The target was a restriction endonuclease from Bacillales, or possibly one domain of it. Its binding site was a largely hydrophobic surface formed by strands and helices, bordered by a loop bearing basic and polar side chains.

Target sequence: MIYKDNFFAVAECKRYSKTNKVTRPDIQKFHSAIIDCKADKGFFITTGEFTKYAESYVLDKPIKLINGEKLVEMIQHGTKFGANSYMKNLLE

The binder was a helical miniprotein of 76 residues, with this starting sequence: HLSPEETVERLGRQATAALRELAADPDQIPPATRVARRIYDFLKDAPEDVPGGDELLADLFRILILVGIMRERKAQ

Co-folded model of the target and the binder:
């Protein structure tokens, strides 16, 4: 769970293997949890990938999907200029 | 040689320490980032069902969020 001032976010982390993508039903369950916790935004993090149906589902929802490629980028930004701007965009 | 489960426990302790150190001192961003990288490198190849793997991924994400927060505060 992530909390900063009047902004409450929750995170769900599933590693999943390289052949087992995060699916739309997985995200729908997480969406229900966001509503139940009254969170402003959710982050779903995996070391793997999301299906295109999972990606389509979140287009109109307060959910950010972070796959393994994005996660590596976020780690690398910790050593480069613009890391604060990058994290600010993710939180917004 | 540590088992995957023992590695999860060791990395979890490193993450807890990194979060504590970073919360007190923005100069701890490079060592915290190195812990985050170690966790990712382990998790990408670890057995899918290793106990505590999802929680360790959550620790990785907490480090990244705190790094971002601490950099924003330092810049202000």
């Amino acid at each position: 769970m992530i909390y900063k001032d009047n902004f409450f976010a929750v995170a769900e982390c599933k590693r999943y293997s390289k052949t087992n993508k995060v699916t739309r039903p997985d995200i729908q369950k997480f969406h229900s949890a966001i509503i139940d916790c009254k969170a402003d935004k959710g982050f779903f993090i995996t070391t793997g990938e999301f299906t295109k149906y999972a990606e389509s589902y979140v287009l109109d929802k307060p959910i950010k999907l972070i796959n393994g490629e994005k996660l590596v980028e976020m780690i690398q930004h910790g050593t480069k200029f613009g890391a604060n701007s990058y994290m600010k965009n993710l939180l917004e | 040689h540590l088992s995957p489960e023992e590695t999860v426990e060791r990395l979890g302790r490193q993450a807890t320490a990194a979060l504590r150190e970073l919360a007190a001192d923005p100069d701890q961003i490079p060592p915290a980032t190195r812990v985050a990288r170690r966790i990712y490198d382990f998790l990408k190849d670890a057995p899918e069902d290793v106990p505590g793997g999802d929680e360790l991924l959550a620790d990785l994400f907490r480090i990244l969020i705190l790094v971002g927060i601490m950099r924003e505060r330092k810049a202000q």

Binder helices 2 and 3 covered target residues I45, I66, L71, M74 and I75, while the loop between these helices met target R15. All structures were computer models, and every effect on binding was a prediction made by scoring them, not a measurement. Each round mutated the current lead, the best design up to that point.

## Round 1: T33G+R37Q

In binder helix 2, T33 grazed target I75, G78 and T79, and R37 rested against I75. The double mutant scored about level with the starting design and was not kept. Q37 still lay on I75, while G33 stayed marginal. Apparently neither the threonine side chain nor the arginine charge was essential.

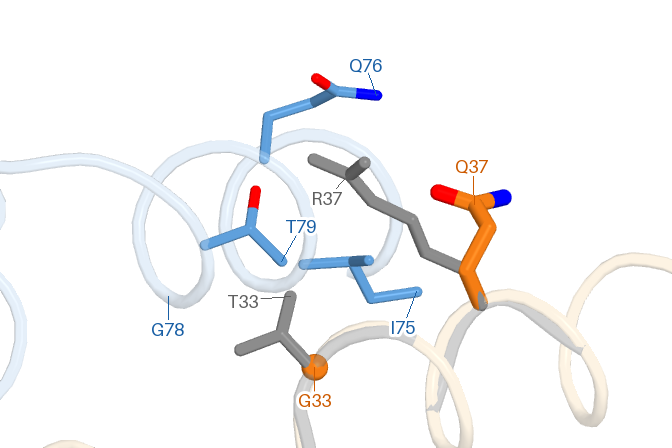
T33G+R37Q, with old side chains in gray, new ones in orange, and target I75, Q76, G78 and T79 in blue. Dashes in these pictures mark polar contacts in a single prediction; the description keeps to bonds found in a majority of the models.

## Round 2: Y40F+F61V

Y40 in helix 2 lay against target T47, L71, V72 and I75, and F61 in helix 3 sat among I2, A11, F43, I45, I66 and M74. This pair scored below the current lead. F40 lost T47, V61 reached only C13 and I45, and binder L57 slipped off I45. Valine was probably too small to replace the ring, although this round alone could not separate the mutations.

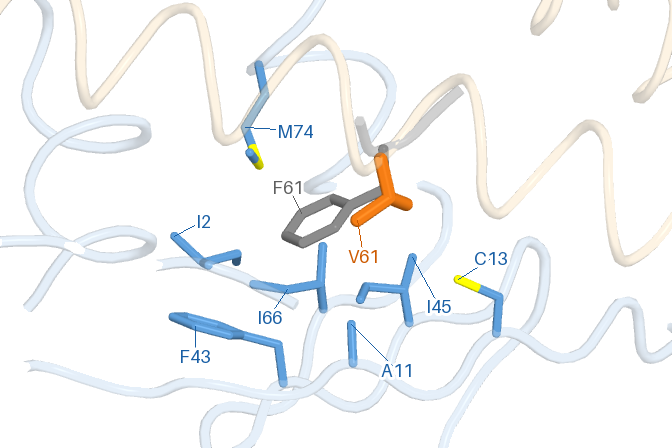
F61V among target I2, A11, C13, F43, I45, I66 and M74.

## Round 3: A46L

A46, in the binder's connecting loop, hydrogen-bonded to target R15 through its backbone. With leucine there, the design scored far above the starting one and became the current lead. L46 kept the bond and also packed against R15, while binder E48 gained contact with target Y16 and a hydrogen bond to the S17 backbone. Arginine has a long hydrocarbon stem, and covering it with leucine may have steadied the loop.

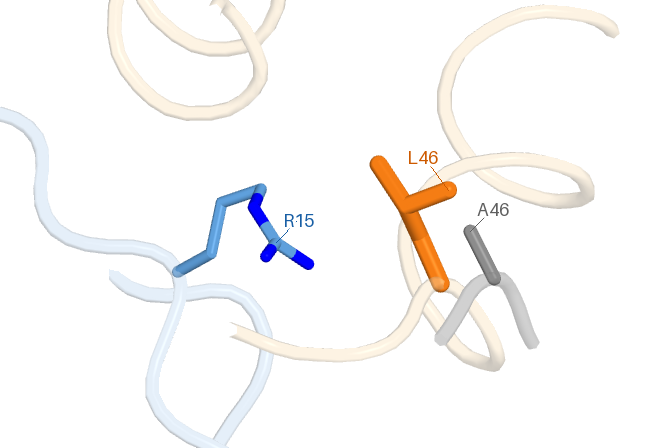
A46L beside target R15.

## Round 4: G53A+L57Y

In helix 3, G53 only brushed target R15, whereas L57 nestled among C13, R15, I45, T46 and T47. The variant scored far below the current lead, and its position on the target could not be modelled reliably. Tyrosine was plausibly too bulky for the space around leucine, though the alanine might have contributed.

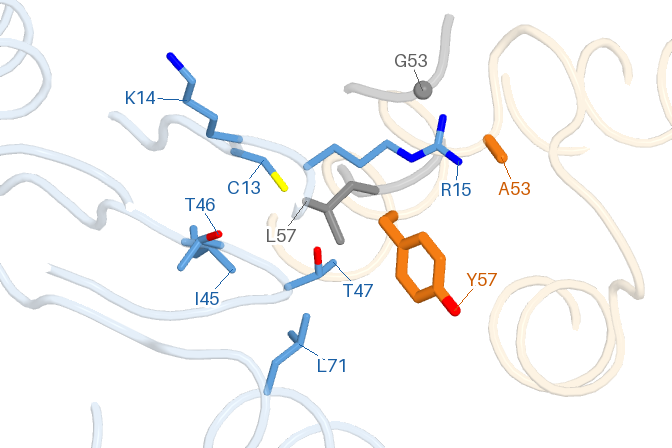
G53A+L57Y with target C13, K14, R15, I45, T46, T47 and L71.

## Round 5: D49G+F61W

Loop residue D49 had no lasting contact with the target, while F61 now touched target A11, F43, I45 and I66. Together the mutations scored above the current lead, and both were carried forward with A46L. W61 exchanged A11 for M74, binder L43 gained T47, and L57 gained K14, although E48 lost Y16. The larger indole may have bridged the target's strands and helix better. G49 made no stable contact, but an effect on loop shape could not be excluded.

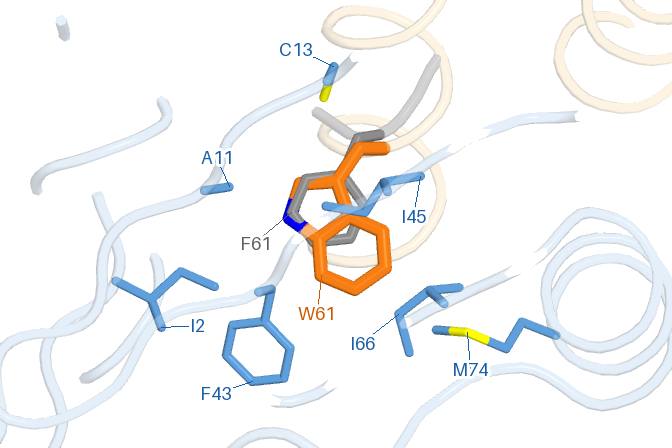
F61W with nearby target residues, including A11, F43, I45, I66 and M74.

## Round 6: E48T+L57Y

By now E48 in the binder loop merely skimmed target S17, and L57 was enclosed by C13, K14, R15, I45, T46 and T47. The result scored far below the current lead, with no dependable binding mode. Because L57Y had now fared this way with different partners, crowding by tyrosine was the likely common cause.

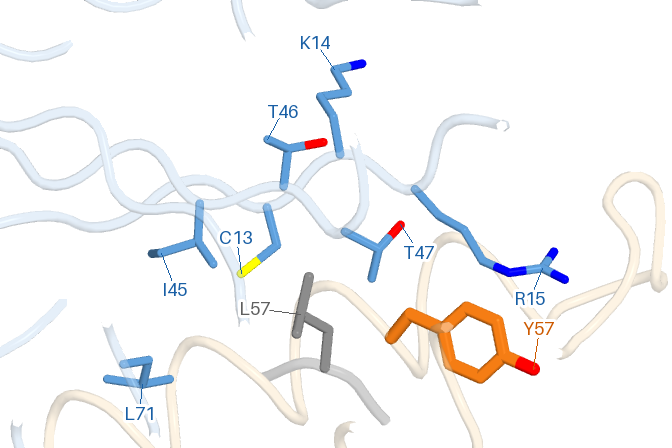
L57Y amid target C13, K14, R15, I45, T46, T47 and L71.

## Round 7: R37M+E72L

R37 leaned on target I75, and E72, near the end of helix 3, lightly touched G82 and A83. Making both hydrophobic left the score essentially unchanged, so the current lead stood. M37 retained I75, L72 met N84, M87 and K88, and binder R71 gained a hydrogen bond to the G78 backbone. These extra peripheral contacts brought no evident predicted benefit.

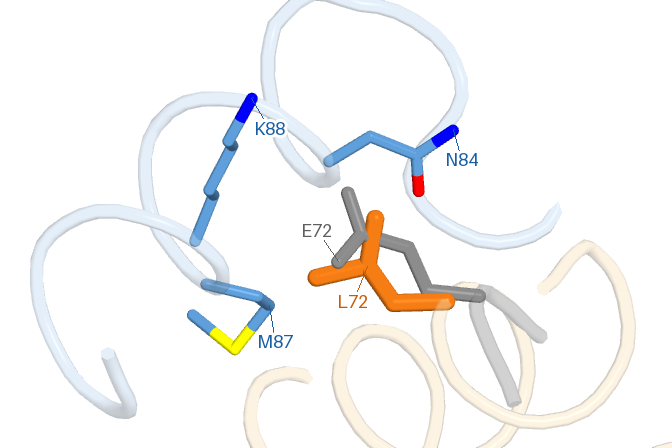
E72L near target N84, M87 and K88, with the old binder laid onto the new pose.

## Round 8: A58V+W61N

In helix 3, A58 sat against target C13, and W61 covered F43, I45, I66 and M74. This combination scored far below the current lead and gave no convincing complex. A small polar asparagine would be a poor cover for that hydrophobic patch, in keeping with the valine tried there in round 2. Crowding by V58 was also possible.

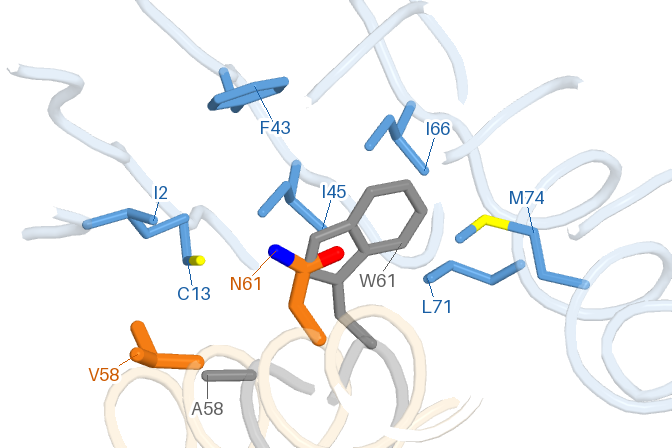
A58V+W61N with target residues including C13, F43, I45, I66 and M74.

## Round 9: L43F+I69N

L43 in helix 2 touched target R15 and T47 and hydrogen-bonded to R15 through its backbone; I69 in helix 3 rested on A83. The mutant scored below the current lead. F43 preserved the leucine's contacts, but binder Y40 lost T47 and L71, and N69 hardly reached A83. Either disturbance of Y40 by the new ring or weaker packing at position 69 could have been responsible.

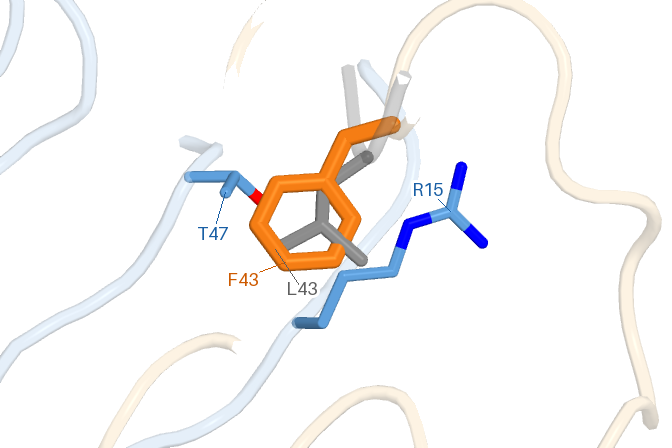
L43F next to target R15 and T47.

## Round 10: T33W

In the current lead, T33 of helix 2 packed against target I75. Tryptophan in its place scored far below that design. W33 touched M74 and G78 as well as I75, while binder L43 lost T47. The contacts alone did not explain so large a drop, though the bulky ring may have shifted how helix 2 was seated.

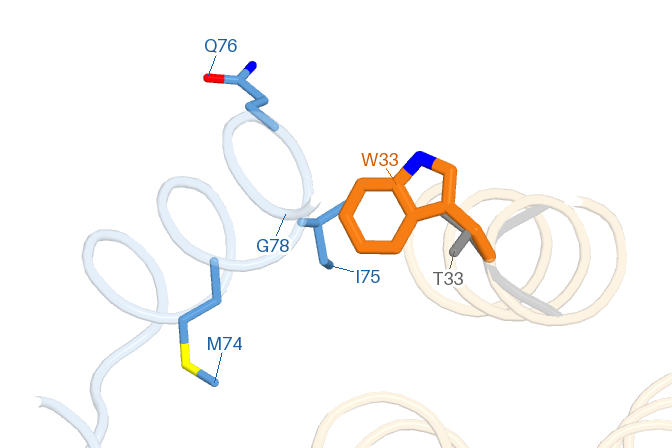
T33W by target M74, I75, Q76 and G78, with the old binder superimposed on the new pose.

## Round 11: Y40F

This mutation removed only the hydroxyl of Y40, which contacted target T47, G68, L71, V72 and I75. It scored on a par with the current lead and was not adopted. F40 kept all the same neighbours, suggesting that the ring did the work. Although the background had changed, this pointed to F61V as the probable liability in round 2.

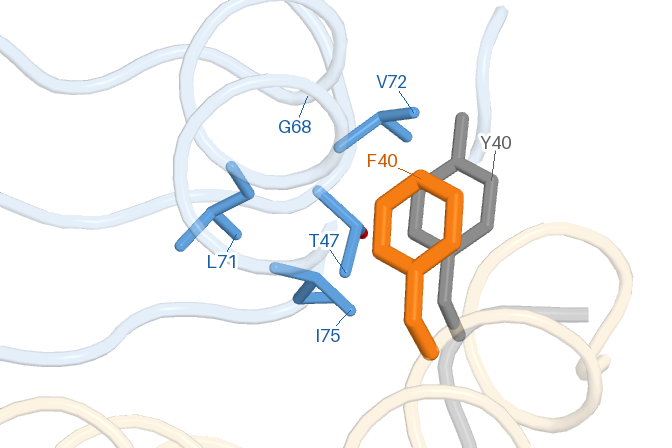
Y40F against target T47, G68, L71, V72 and I75.

## Round 12: L57P+R62S

L57 occupied the space between target segments C13 to R15 and I45 to T47, while R62, also in helix 3, had no persistent target partner. The design scored far below the current lead and could not be placed with confidence. Proline was the likelier cause, since it both removes leucine's reach and interrupts a helix's hydrogen bonding.

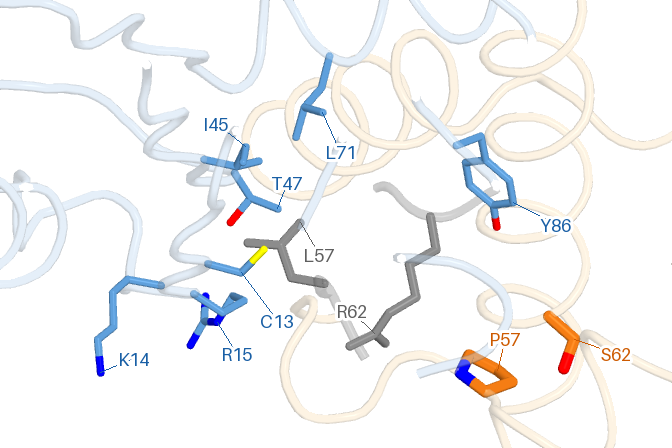
L57P+R62S laid onto the earlier design's pose, with target C13, K14, R15, I45, T47, L71 and Y86.

## Round 13: T33F+D54Y

T33 touched target I75. D54, early in helix 3, lay against C13 and K14, formed a salt bridge with K14 and hydrogen-bonded to the R15 backbone. Aromatic residues at both positions scored far below the current lead.

Y54 kept only C13, binder L57 lost K14 and R15, and A58 lost C13. Gains elsewhere did not compensate: F33 reached G78 and T79, W61 reached L90, and L64 and R71 made new hydrogen bonds. Losing the aspartate's polar interactions was probably costly, but bulk at position 33 had already been harmful on its own.

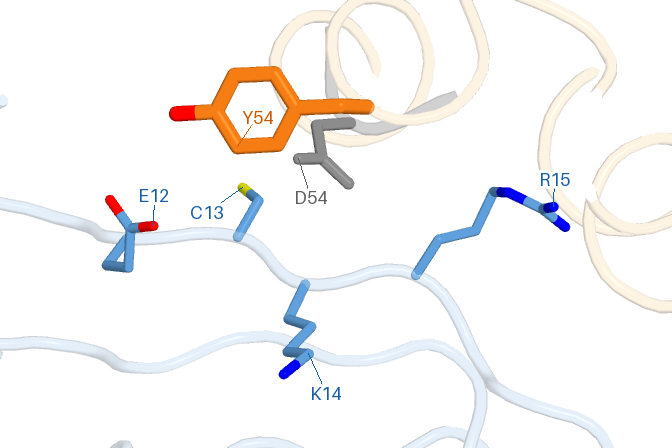
D54Y beside target E12, C13, K14 and R15.

## Round 14: G53I+L64Q

In helix 3, G53 made glancing contact with target R15, and L64 lay on M74 and I75. The variant scored below the current lead. I53 now packed against R15, while Q64 kept I75 and formed hydrogen bonds with the M74 backbone and T79. Those bonds may not have repaid the cost of removing an amide from water, though the isoleucine's share remained unknown.

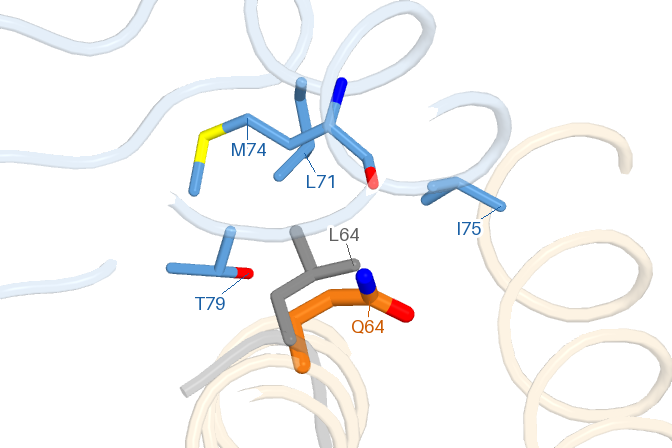
L64Q with target L71, M74, I75 and T79.

## Round 15: A17R

A17 lay in binder helix 1, without any regular target contact. Arginine scored about the same as alanine and was not retained. R17 likewise found no partner on the target, as expected for a position away from the interface.

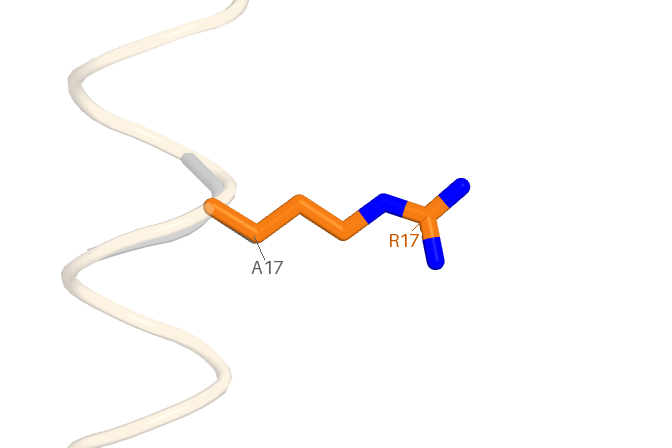
A17R, with the old binder laid onto the new pose and no target residue close enough to draw.

## Round 16: R37Y+L57T

R37 contacted target I75, and L57 spanned C13 to R15 and I45 to T47. This pair scored far below the current lead, yielding no trustworthy arrangement of the complex. Threonine is shorter, more polar and less suited to a helix than leucine, making it the main suspect. Position 37 had tolerated glutamine and methionine, but tyrosine there was never tested alone.

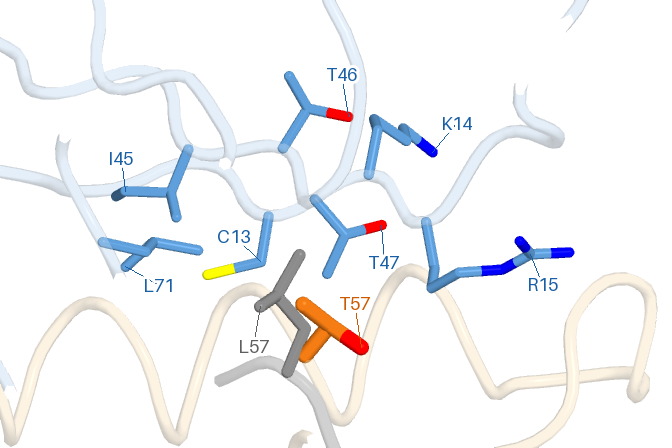
L57T laid onto the earlier design's pose, among target C13, K14, R15, I45, T46, T47 and L71.

## Round 17: R62H

R62 in helix 3 made no sustained contact with the target. The histidine variant scored roughly level with the current lead, which stayed in place. H62 just brushed target M1, and binder R71 gained a hydrogen bond to the G78 backbone. As in round 7, that bond came without a clear predicted gain.

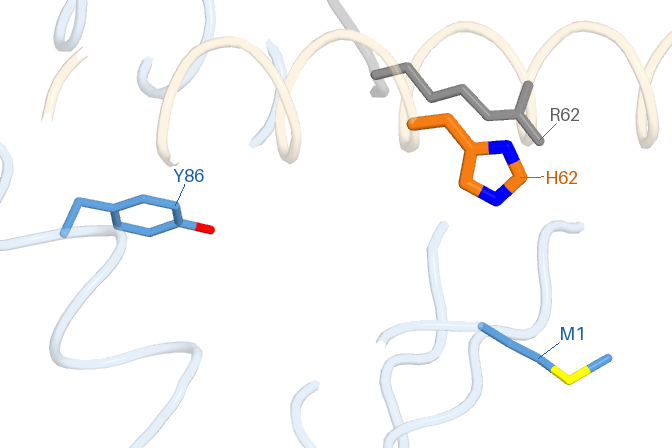
R62H near target M1 and Y86.

## What the predictions favored

The best design carried A46L+D49G+F61W, scored far above the starting design and had a confidently modelled interface.

Final sequence: HLSPEETVERLGRQATAALRELAADPDQIPPATRVARRIYDFLKDLPEGVPGGDELLADLWRILILVGIMRERKAQ

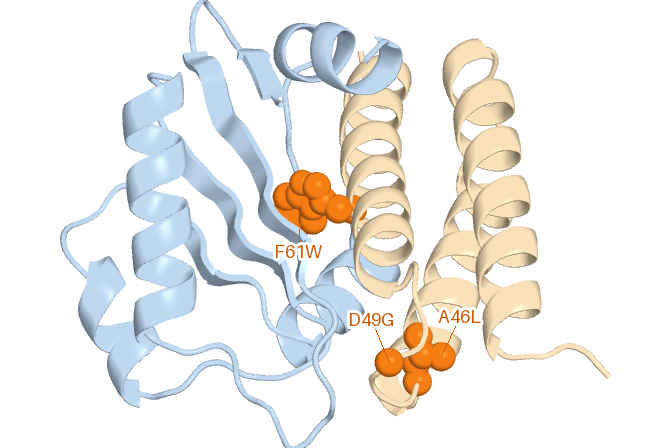
The final complex, with the target in pale blue, the binder in pale orange and the side chains changed by A46L+D49G+F61W as orange spheres.

The predictions favored a closely fitted hydrophobic centre. On the binder, this meant leucine at 57 between target C13 to R15 and I45 to T47, and a large aromatic at 61 over F43, I45, I66 and M74, with tryptophan in the best design. Tyrosine or phenylalanine served at binder position 40, joining L60 and L64 on the target helix around I75.

At the basic edge of the site, the clearest gain came from binder L46, which added packing against target R15 to an existing backbone hydrogen bond. The best design also kept binder L43 against R15 and paired binder D54 and D45 with target K14 and K18, respectively.

The predictions disfavored a bulky aromatic at binder position 33 and every tested replacement of L57. They also argued against small or polar residues at 61 and, less certainly, against D54Y, L43F+I69N and G53I+L64Q, although all this evidence except T33W came from paired mutations. Added contacts at the rim did little for predicted binding, and preserving the central fit appeared to matter much more.